# A nanobody against a Sphingomonadales PhoU domain-containing protein

The starting design was a 119-residue nanobody, modelled against a mostly helical surface of a PhoU domain-containing protein from Sphingomonadales. All structures and outcomes here came from prediction, and none from experiment.

Target sequence: MDILEKQTAELCRAIADEIRQVSLLVEELAKVLVDDEEVALKHIHRLQAFDLVIQRAGESARVLDHLAAGVHTHQAIDAVCLEALQDRLRAATQLN

Starting nanobody: QVQLVETGGGLVQPGGSLRLSCAASGFIFRLSSMGWARQVPGKGLEWVSRIDLIGGTDYQDSVKGRFTISRDNAKSTVYLQMNSLKPEDTAVYYCAKFAQDAPDAIFLWGQGTQVTVSS

Numbering ran sequentially along each chain, with no antibody scheme. In CDR1, Ile28 lay against target Glu27, Arg30 against target Val34, and Leu31 among target Val34, Ile44, Leu47 and Gln48. In CDR2, Leu53 met target Ile44 and Gln48, and Ile54 met target His45.

In CDR3, Lys97 formed a salt bridge with target Asp51, Gln100 hydrogen-bonded to target Gln48 and Asp51, and Asp101 reached target Leu82 and Ala84. Phe107 covered target Gln55, Glu59, Cys81 and Leu82. Each candidate was built from the incumbent, the best design so far, and compared with it.

## CDR3 at the target loop, and the neighbouring CDRs

Candidate 1 carried Ser32 to Leu and Phe107 to Asp: a worse predicted binder. It could not be placed reliably, so its contacts were unknown. Ser32 had only grazed target Asp51, whereas Phe107 had covered a broad patch. Replacing that ring with a carboxylate near target Glu59 was a plausible cost, though the mutations were not separated. The starting design stayed.

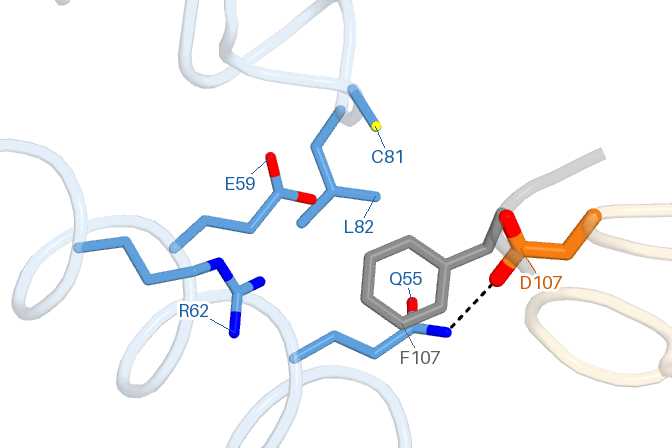
Phe107 to Asp, with the old side chain in gray, the new one in orange, and target Gln55, Glu59, Arg62, Cys81 and Leu82 in blue. These views use one predicted model apiece and draw its polar contacts as dashes; the discussion ignores those that don't recur across predictions.

In predicted binding, candidate 2, Leu53 to Ser with Ala99 to Gln, was an improvement over the incumbent. Ala99 had scarcely reached the target, but the longer glutamine hydrogen-bonded to the backbone of target Cys81 and Glu83 and rested on Leu82. Ser53 stayed against target Ile44 and hydrogen-bonded to Gln48.

Elsewhere, Arg30 gained a salt bridge with target Glu37, while Gln100 lost its hydrogen bond to target Gln48 and Asp101 left target Ala84. Either mutation could have supplied the gain, and both were carried forward.

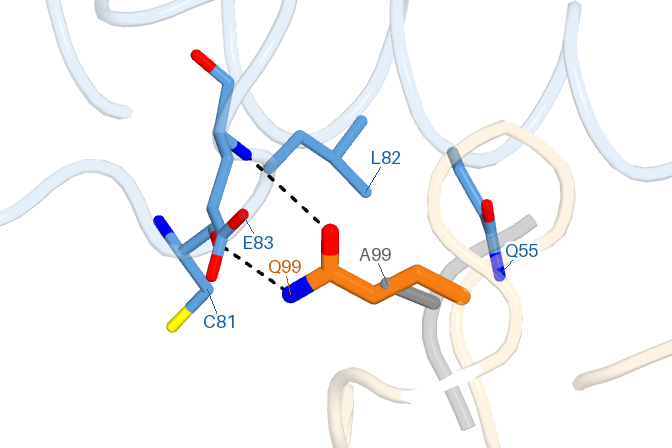
Ala99 to Gln, with target Gln55, Cys81, Leu82 and Glu83.

The takeaway for candidate 3, Leu31 to Ile with Ser32 to Asp, was that predicted binding deteriorated sharply. No dependable pose emerged. Leu31 had fitted against target Val34, Leu47 and Gln48, where a side chain branching nearer the backbone may have sat less well. Asp32 may also have repelled target Asp51.

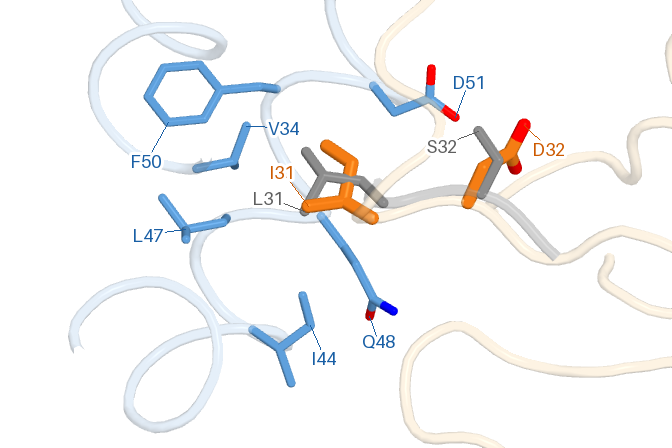
Leu31 to Ile and Ser32 to Asp, with target Val34, Leu47, Gln48 and Asp51.

Incorporating Gln99 to Pro and Gln100 to Gly, in candidate 4, was predicted to reduce affinity greatly. The complex was too uncertain to read. The mutations removed the amide side chains that had faced the target's Cys81 loop and Asp51. A rigid proline beside a flexible glycine could also have reshaped CDR3.

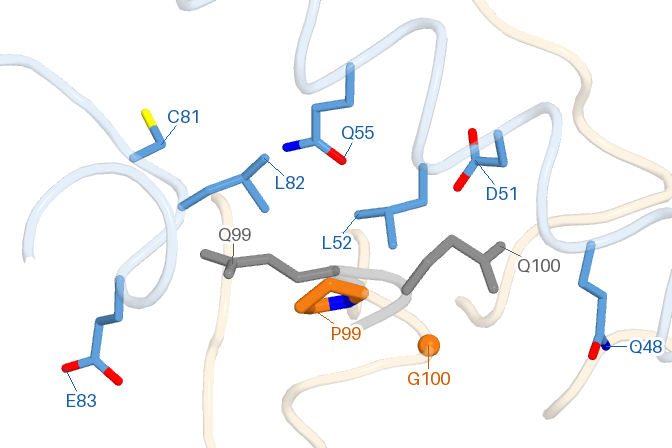
Gln99 to Pro and Gln100 to Gly, with target Asp51, Leu52, Cys81, Leu82 and Glu83.

## Along the target helix from Ile44 to Glu59

Candidate 5 combined Ser53 to Leu and Gln100 to His: a far worse binder by prediction, with no trustworthy placement. Ser53 had hydrogen-bonded to target Gln48, and Gln100 to target Asp51. Because Leu53 had been compatible with a pose in the starting design, suspicion fell more on histidine, whose ring may not have matched glutamine's reach.

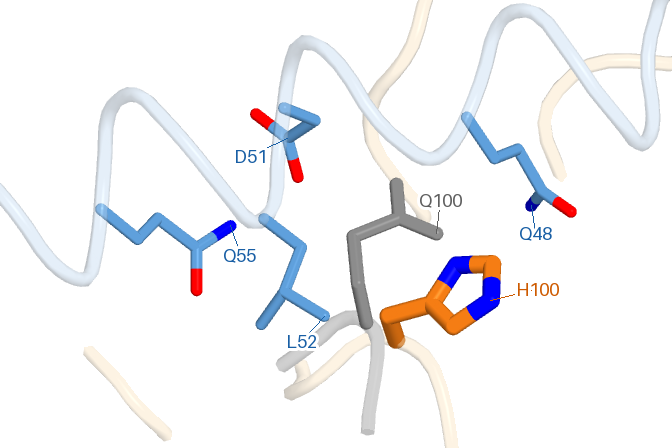
Gln100 to His, with target Gln48, Asp51, Leu52 and Gln55.

In modelled binding, candidate 6, Ser53 to His with Asp101 to Ser, was a large step backward. Its new contacts could not be assigned. Histidine may have crowded the space serine had occupied beside target Ile44 and Gln48, and shortening Asp101 may have cost its contact with target Leu52.

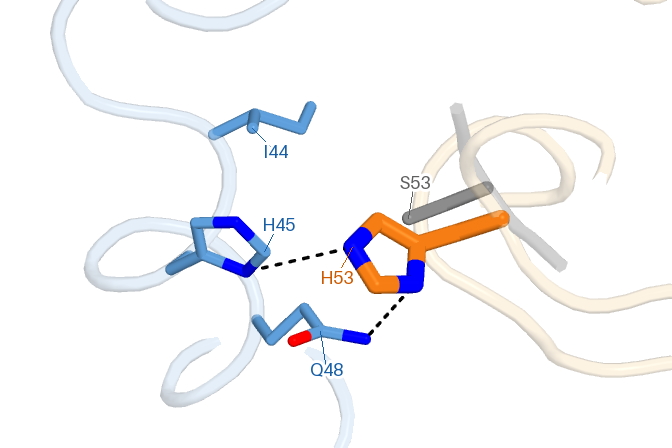
Ser53 to His, with target Ile44, His45 and Gln48.

For candidate 7, Gln100 to Asn with Phe107 to Glu, the upshot was that computed binding deteriorated severely. The nanobody found no convincing position. Asparagine kept the amide on a shorter chain, perhaps too short to reach target Asp51, while glutamate replaced an aromatic surface with negative charge near target Glu59.

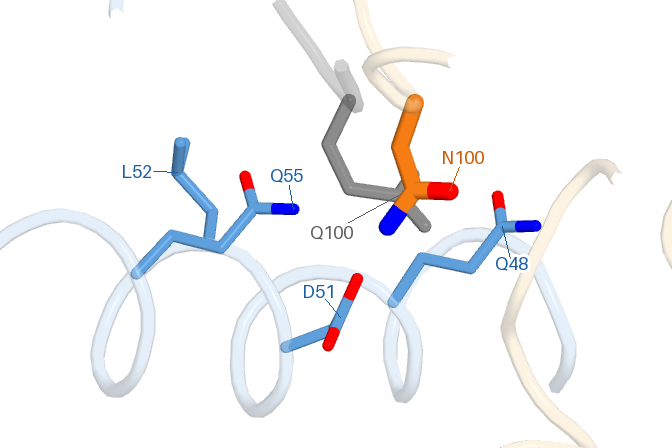
Gln100 to Asn, laid onto the earlier design's pose, with target Gln48, Asp51, Leu52 and Gln55.

Introducing Arg30 to Tyr and Phe107 to Ile, in candidate 8, was expected to cut affinity steeply. The pose was again unresolved. Tyrosine could not reproduce the salt bridge from Arg30 to target Glu37, and compact isoleucine probably could not span the patch from target Gln55 to Leu82 as the ring had.

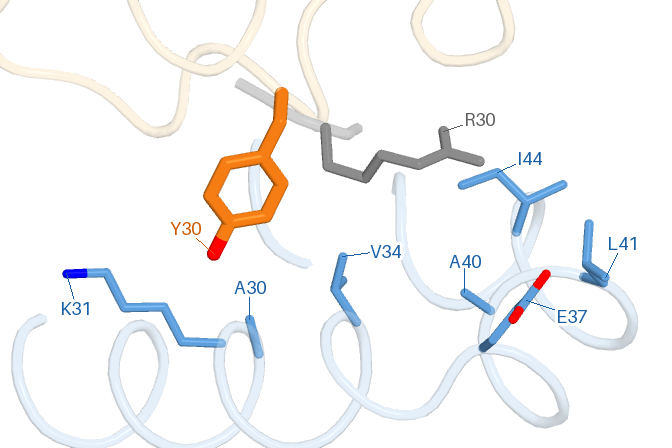
Arg30 to Tyr, with target Val34, Glu37, Ala40, Leu41 and Ile44.

Candidate 9 paired Gln99 to Tyr with Phe107 to Met: essentially no change in predicted binding. Met107 kept only target Gln55 from the old patch. Tyr99 gave up glutamine's hydrogen bonds to the target backbone, but lay against target Glu59, Cys81 and Leu82 and hydrogen-bonded to Glu59. The new ring apparently covered much of what the old one had vacated. Candidate 2 remained the incumbent.

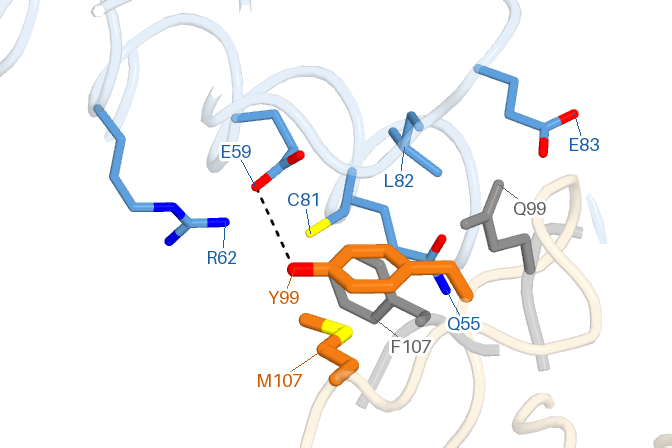
Gln99 to Tyr and Phe107 to Met, with target Gln55, Glu59, Cys81 and Leu82.

In terms of predicted binding, candidate 10, Ser33 to Ile with Ser53 to Val, improved on the incumbent. Val53 traded serine's hydrogen bond for packing against target Gln48 and stayed on Ile44. Ser33 had made no lasting contact, and Ile33 only brushed target Gln48.

Nearby, Ile28 shifted from target Ile54 to target Ala30 and Lys31, and binder Ile54 gained contact with target His45, while Arg30 left target Val34. A small nonpolar residue at position 53 may have seated these loops better, but Ile33 could also have contributed. Both mutations passed into the new incumbent.

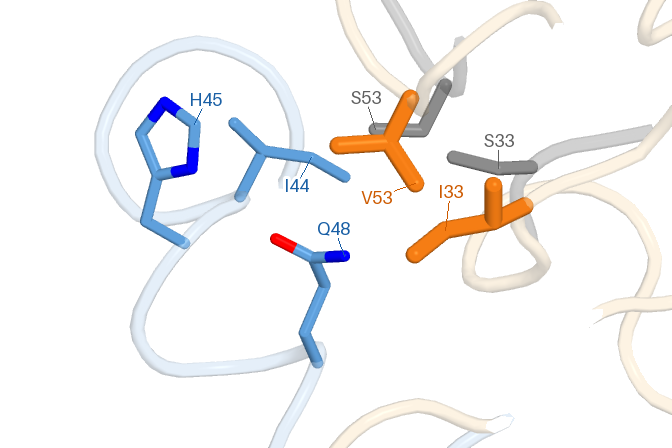
Ser53 to Val and Ser33 to Ile, with target Ile44, His45 and Gln48.

## Around target Asp51 and Leu52

The takeaway for candidate 11, Gln100 to His with Asp101 to Val, was a steep fall in predicted binding. In the incumbent, Gln100 hydrogen-bonded to target Gln48 and Asp51, lay against Leu52, and bonded through its backbone to target Gln55. His100 held only target Gln48. Val101 lost the contact with target Leu52, and Ala105 came away from target Glu83, suggesting that a stretch of CDR3 had loosened.

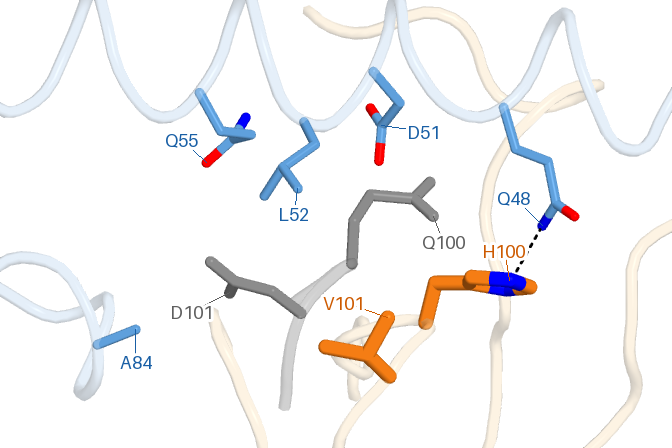
Gln100 to His and Asp101 to Val, with target Gln48, Asp51, Leu52 and Gln55.

Incorporating Phe27 to Asn and Asp101 to Val, in candidate 12, was predicted to lower affinity greatly. Binder position 27 only skimmed the target before and after. Val101 again made no stable contact, Gln100 lost target Leu52 and its backbone bond to target Gln55, and Gln99 lost its bond to target Glu83. Asp101 may therefore have helped position its neighbours, although removing Phe27 could have disturbed CDR1 internally.

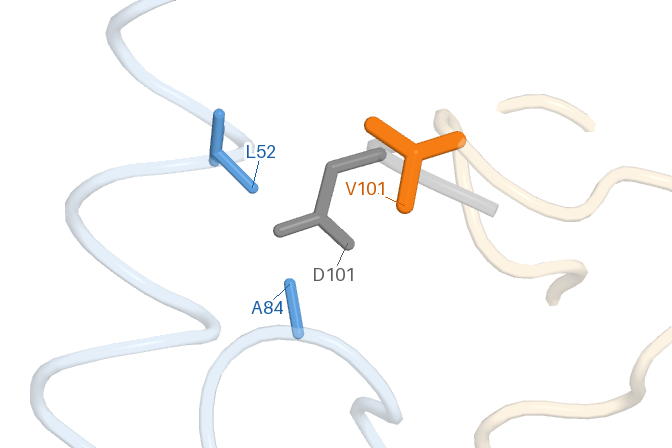
Asp101 to Val, with target Leu52 and Ala84.

Candidate 13 applied Gln100 to Asn and Phe107 to Glu to the newer incumbent: a far worse predicted binder. As with candidate 7, no credible complex resulted. Ile33 and Val53 evidently did not offset shortening the amide at target Asp51 and replacing the ring at target Glu59.

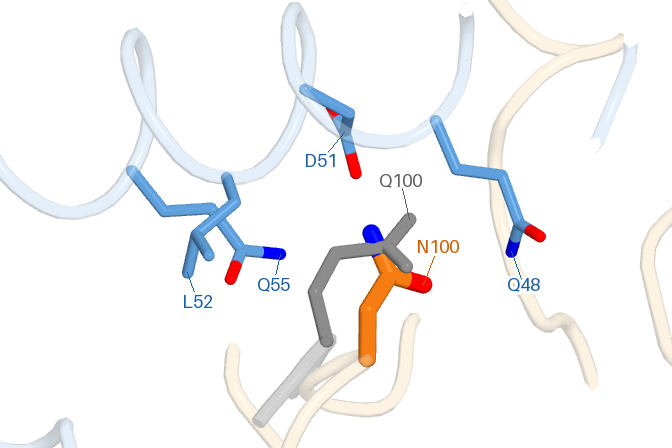
Gln100 to Asn, superimposed on the earlier design's pose, with target Gln48, Asp51, Leu52 and Gln55.

In computed binding, candidate 14, Ile54 to Trp with Gln100 to Glu, was a long step back from the incumbent. Trp54 kept target His45 and added Ile44. Glu100 still lay against target Asp51 and Leu52, but lost glutamine's side-chain hydrogen bonds and brought its negative charge close to that of Asp51. With the shape at position 100 nearly unchanged, repulsion and the missing donor were the likeliest explanation, though Trp54 was not tested alone.

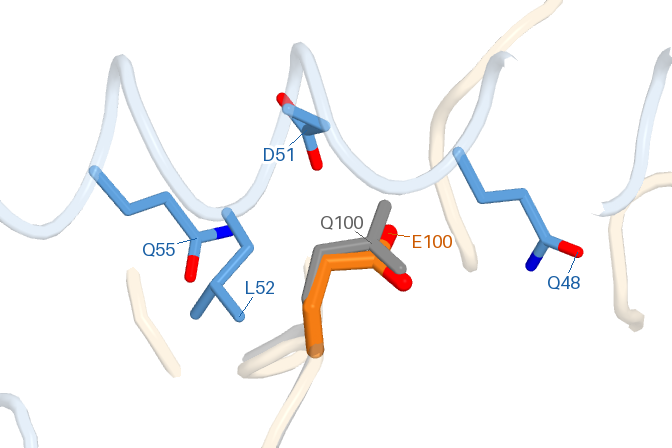
Gln100 to Glu, with target Gln48, Asp51, Leu52 and Gln55.

## CDR1 between the target helices

For candidate 15, Ile28 to Trp with Leu31 to Ile, the upshot was that modelled binding deteriorated greatly. Trp28 left target Lys31 and spread onto target Val34, Phe50, Asp51 and Ile54. Ile31 moved from target Val34 toward Ile44 and Gln48. Meanwhile Val53 lost target Gln48 and binder Ile54 lost target His45, so the wider CDR1 footprint may have come at the expense of CDR2.

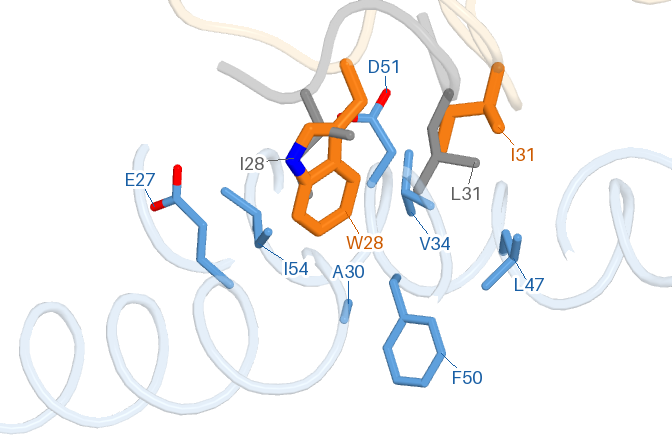
Ile28 to Trp and Leu31 to Ile, with target Glu27, Val34, Leu47, Phe50 and Ile54.

Introducing Ile28 to Thr and Val53 to Leu, in candidate 16, was expected to reduce affinity sharply. Thr28 hydrogen-bonded to target Glu27 but left Ala30, and Arg30 gained a salt bridge with target Asp35. Leu53 shifted from target Ile44 onto Val34 and Leu47. Leu31 lost target Leu47, binder Ile54 lost target His45, and Gln99 lost its bond to target Cys81. The longer leucine may have displaced its neighbours, outweighing the new polar contacts.

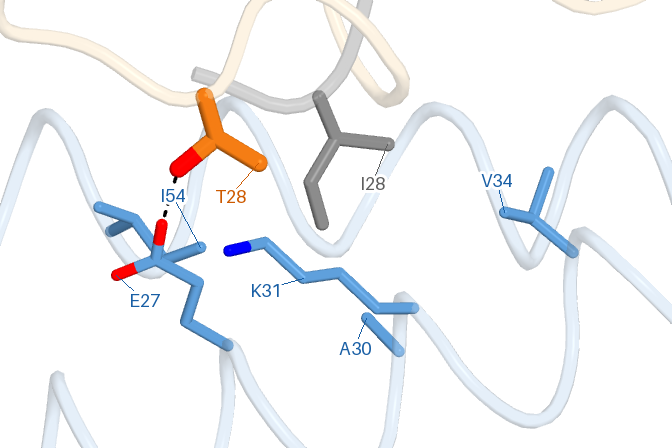
Ile28 to Thr, with target Glu27, Ala30, Lys31, Val34 and Ile54.

Candidate 17 carried Leu31 to Met and Phe98 to Leu: about the same predicted binding. Met31 exchanged target Val34 and Leu47 for target Ala30, Phe50 and Asp51, apparently an even trade in packing. Leu98 kept the hydrogen bond to target Gln55, which came from the binder backbone and did not need the ring. Neither mutation was kept.

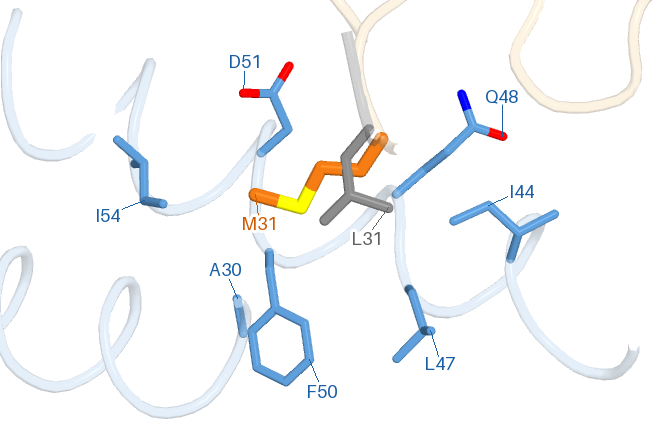
Leu31 to Met, with target Ala30, Leu47, Phe50 and Asp51.

## The whole interface

Candidate 10 was the best design overall, differing from the start by Ser33 to Ile, Leu53 to Val and Ala99 to Gln. Its predicted binding was far better than the start's, and its interface was modelled with moderate confidence.

Final nanobody: QVQLVETGGGLVQPGGSLRLSCAASGFIFRLSIMGWARQVPGKGLEWVSRIDVIGGTDYQDSVKGRFTISRDNAKSTVYLQMNSLKPEDTAVYYCAKFQQDAPDAIFLWGQGTQVTVSS

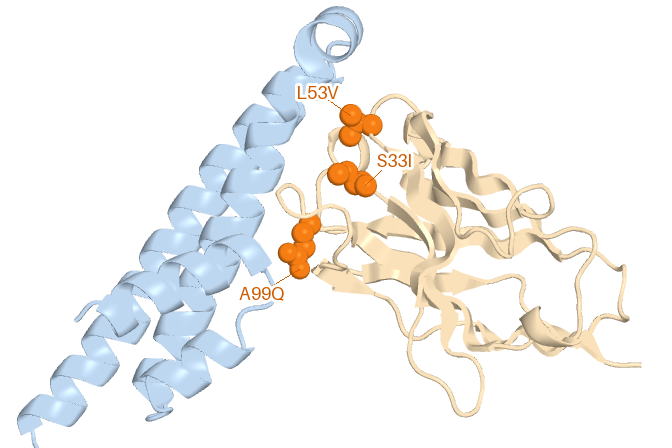
The final complex, with the target in pale blue, the binder in pale orange, and the side chains that differ from the start as orange spheres.

Since mutations came in pairs, the preferences at single positions remained inferences. The predictions favored a polar centre, with Lys97 and Gln100 addressing target Asp51, Asp101 beside target Leu52, and Gln99 reaching the backbone of target Cys81 and Glu83. They also favored an aromatic ring over target Glu59, Cys81 and Leu82, supplied by Phe107 or, about equally, by Tyr99 alongside Met107.

Beside that centre, they favored modest nonpolar side chains: Ile28 against target Glu27, Ala30 and Lys31, leucine or methionine at binder position 31, Val53 with Ile33 near target Gln48, and binder Ile54 on target His45. They disfavored every candidate that replaced Gln100 or Asp101, added an acid near target Asp51 or Glu59, put isoleucine at binder position 31, introduced leucine or histidine at 53, or placed tryptophan at 28 or 54.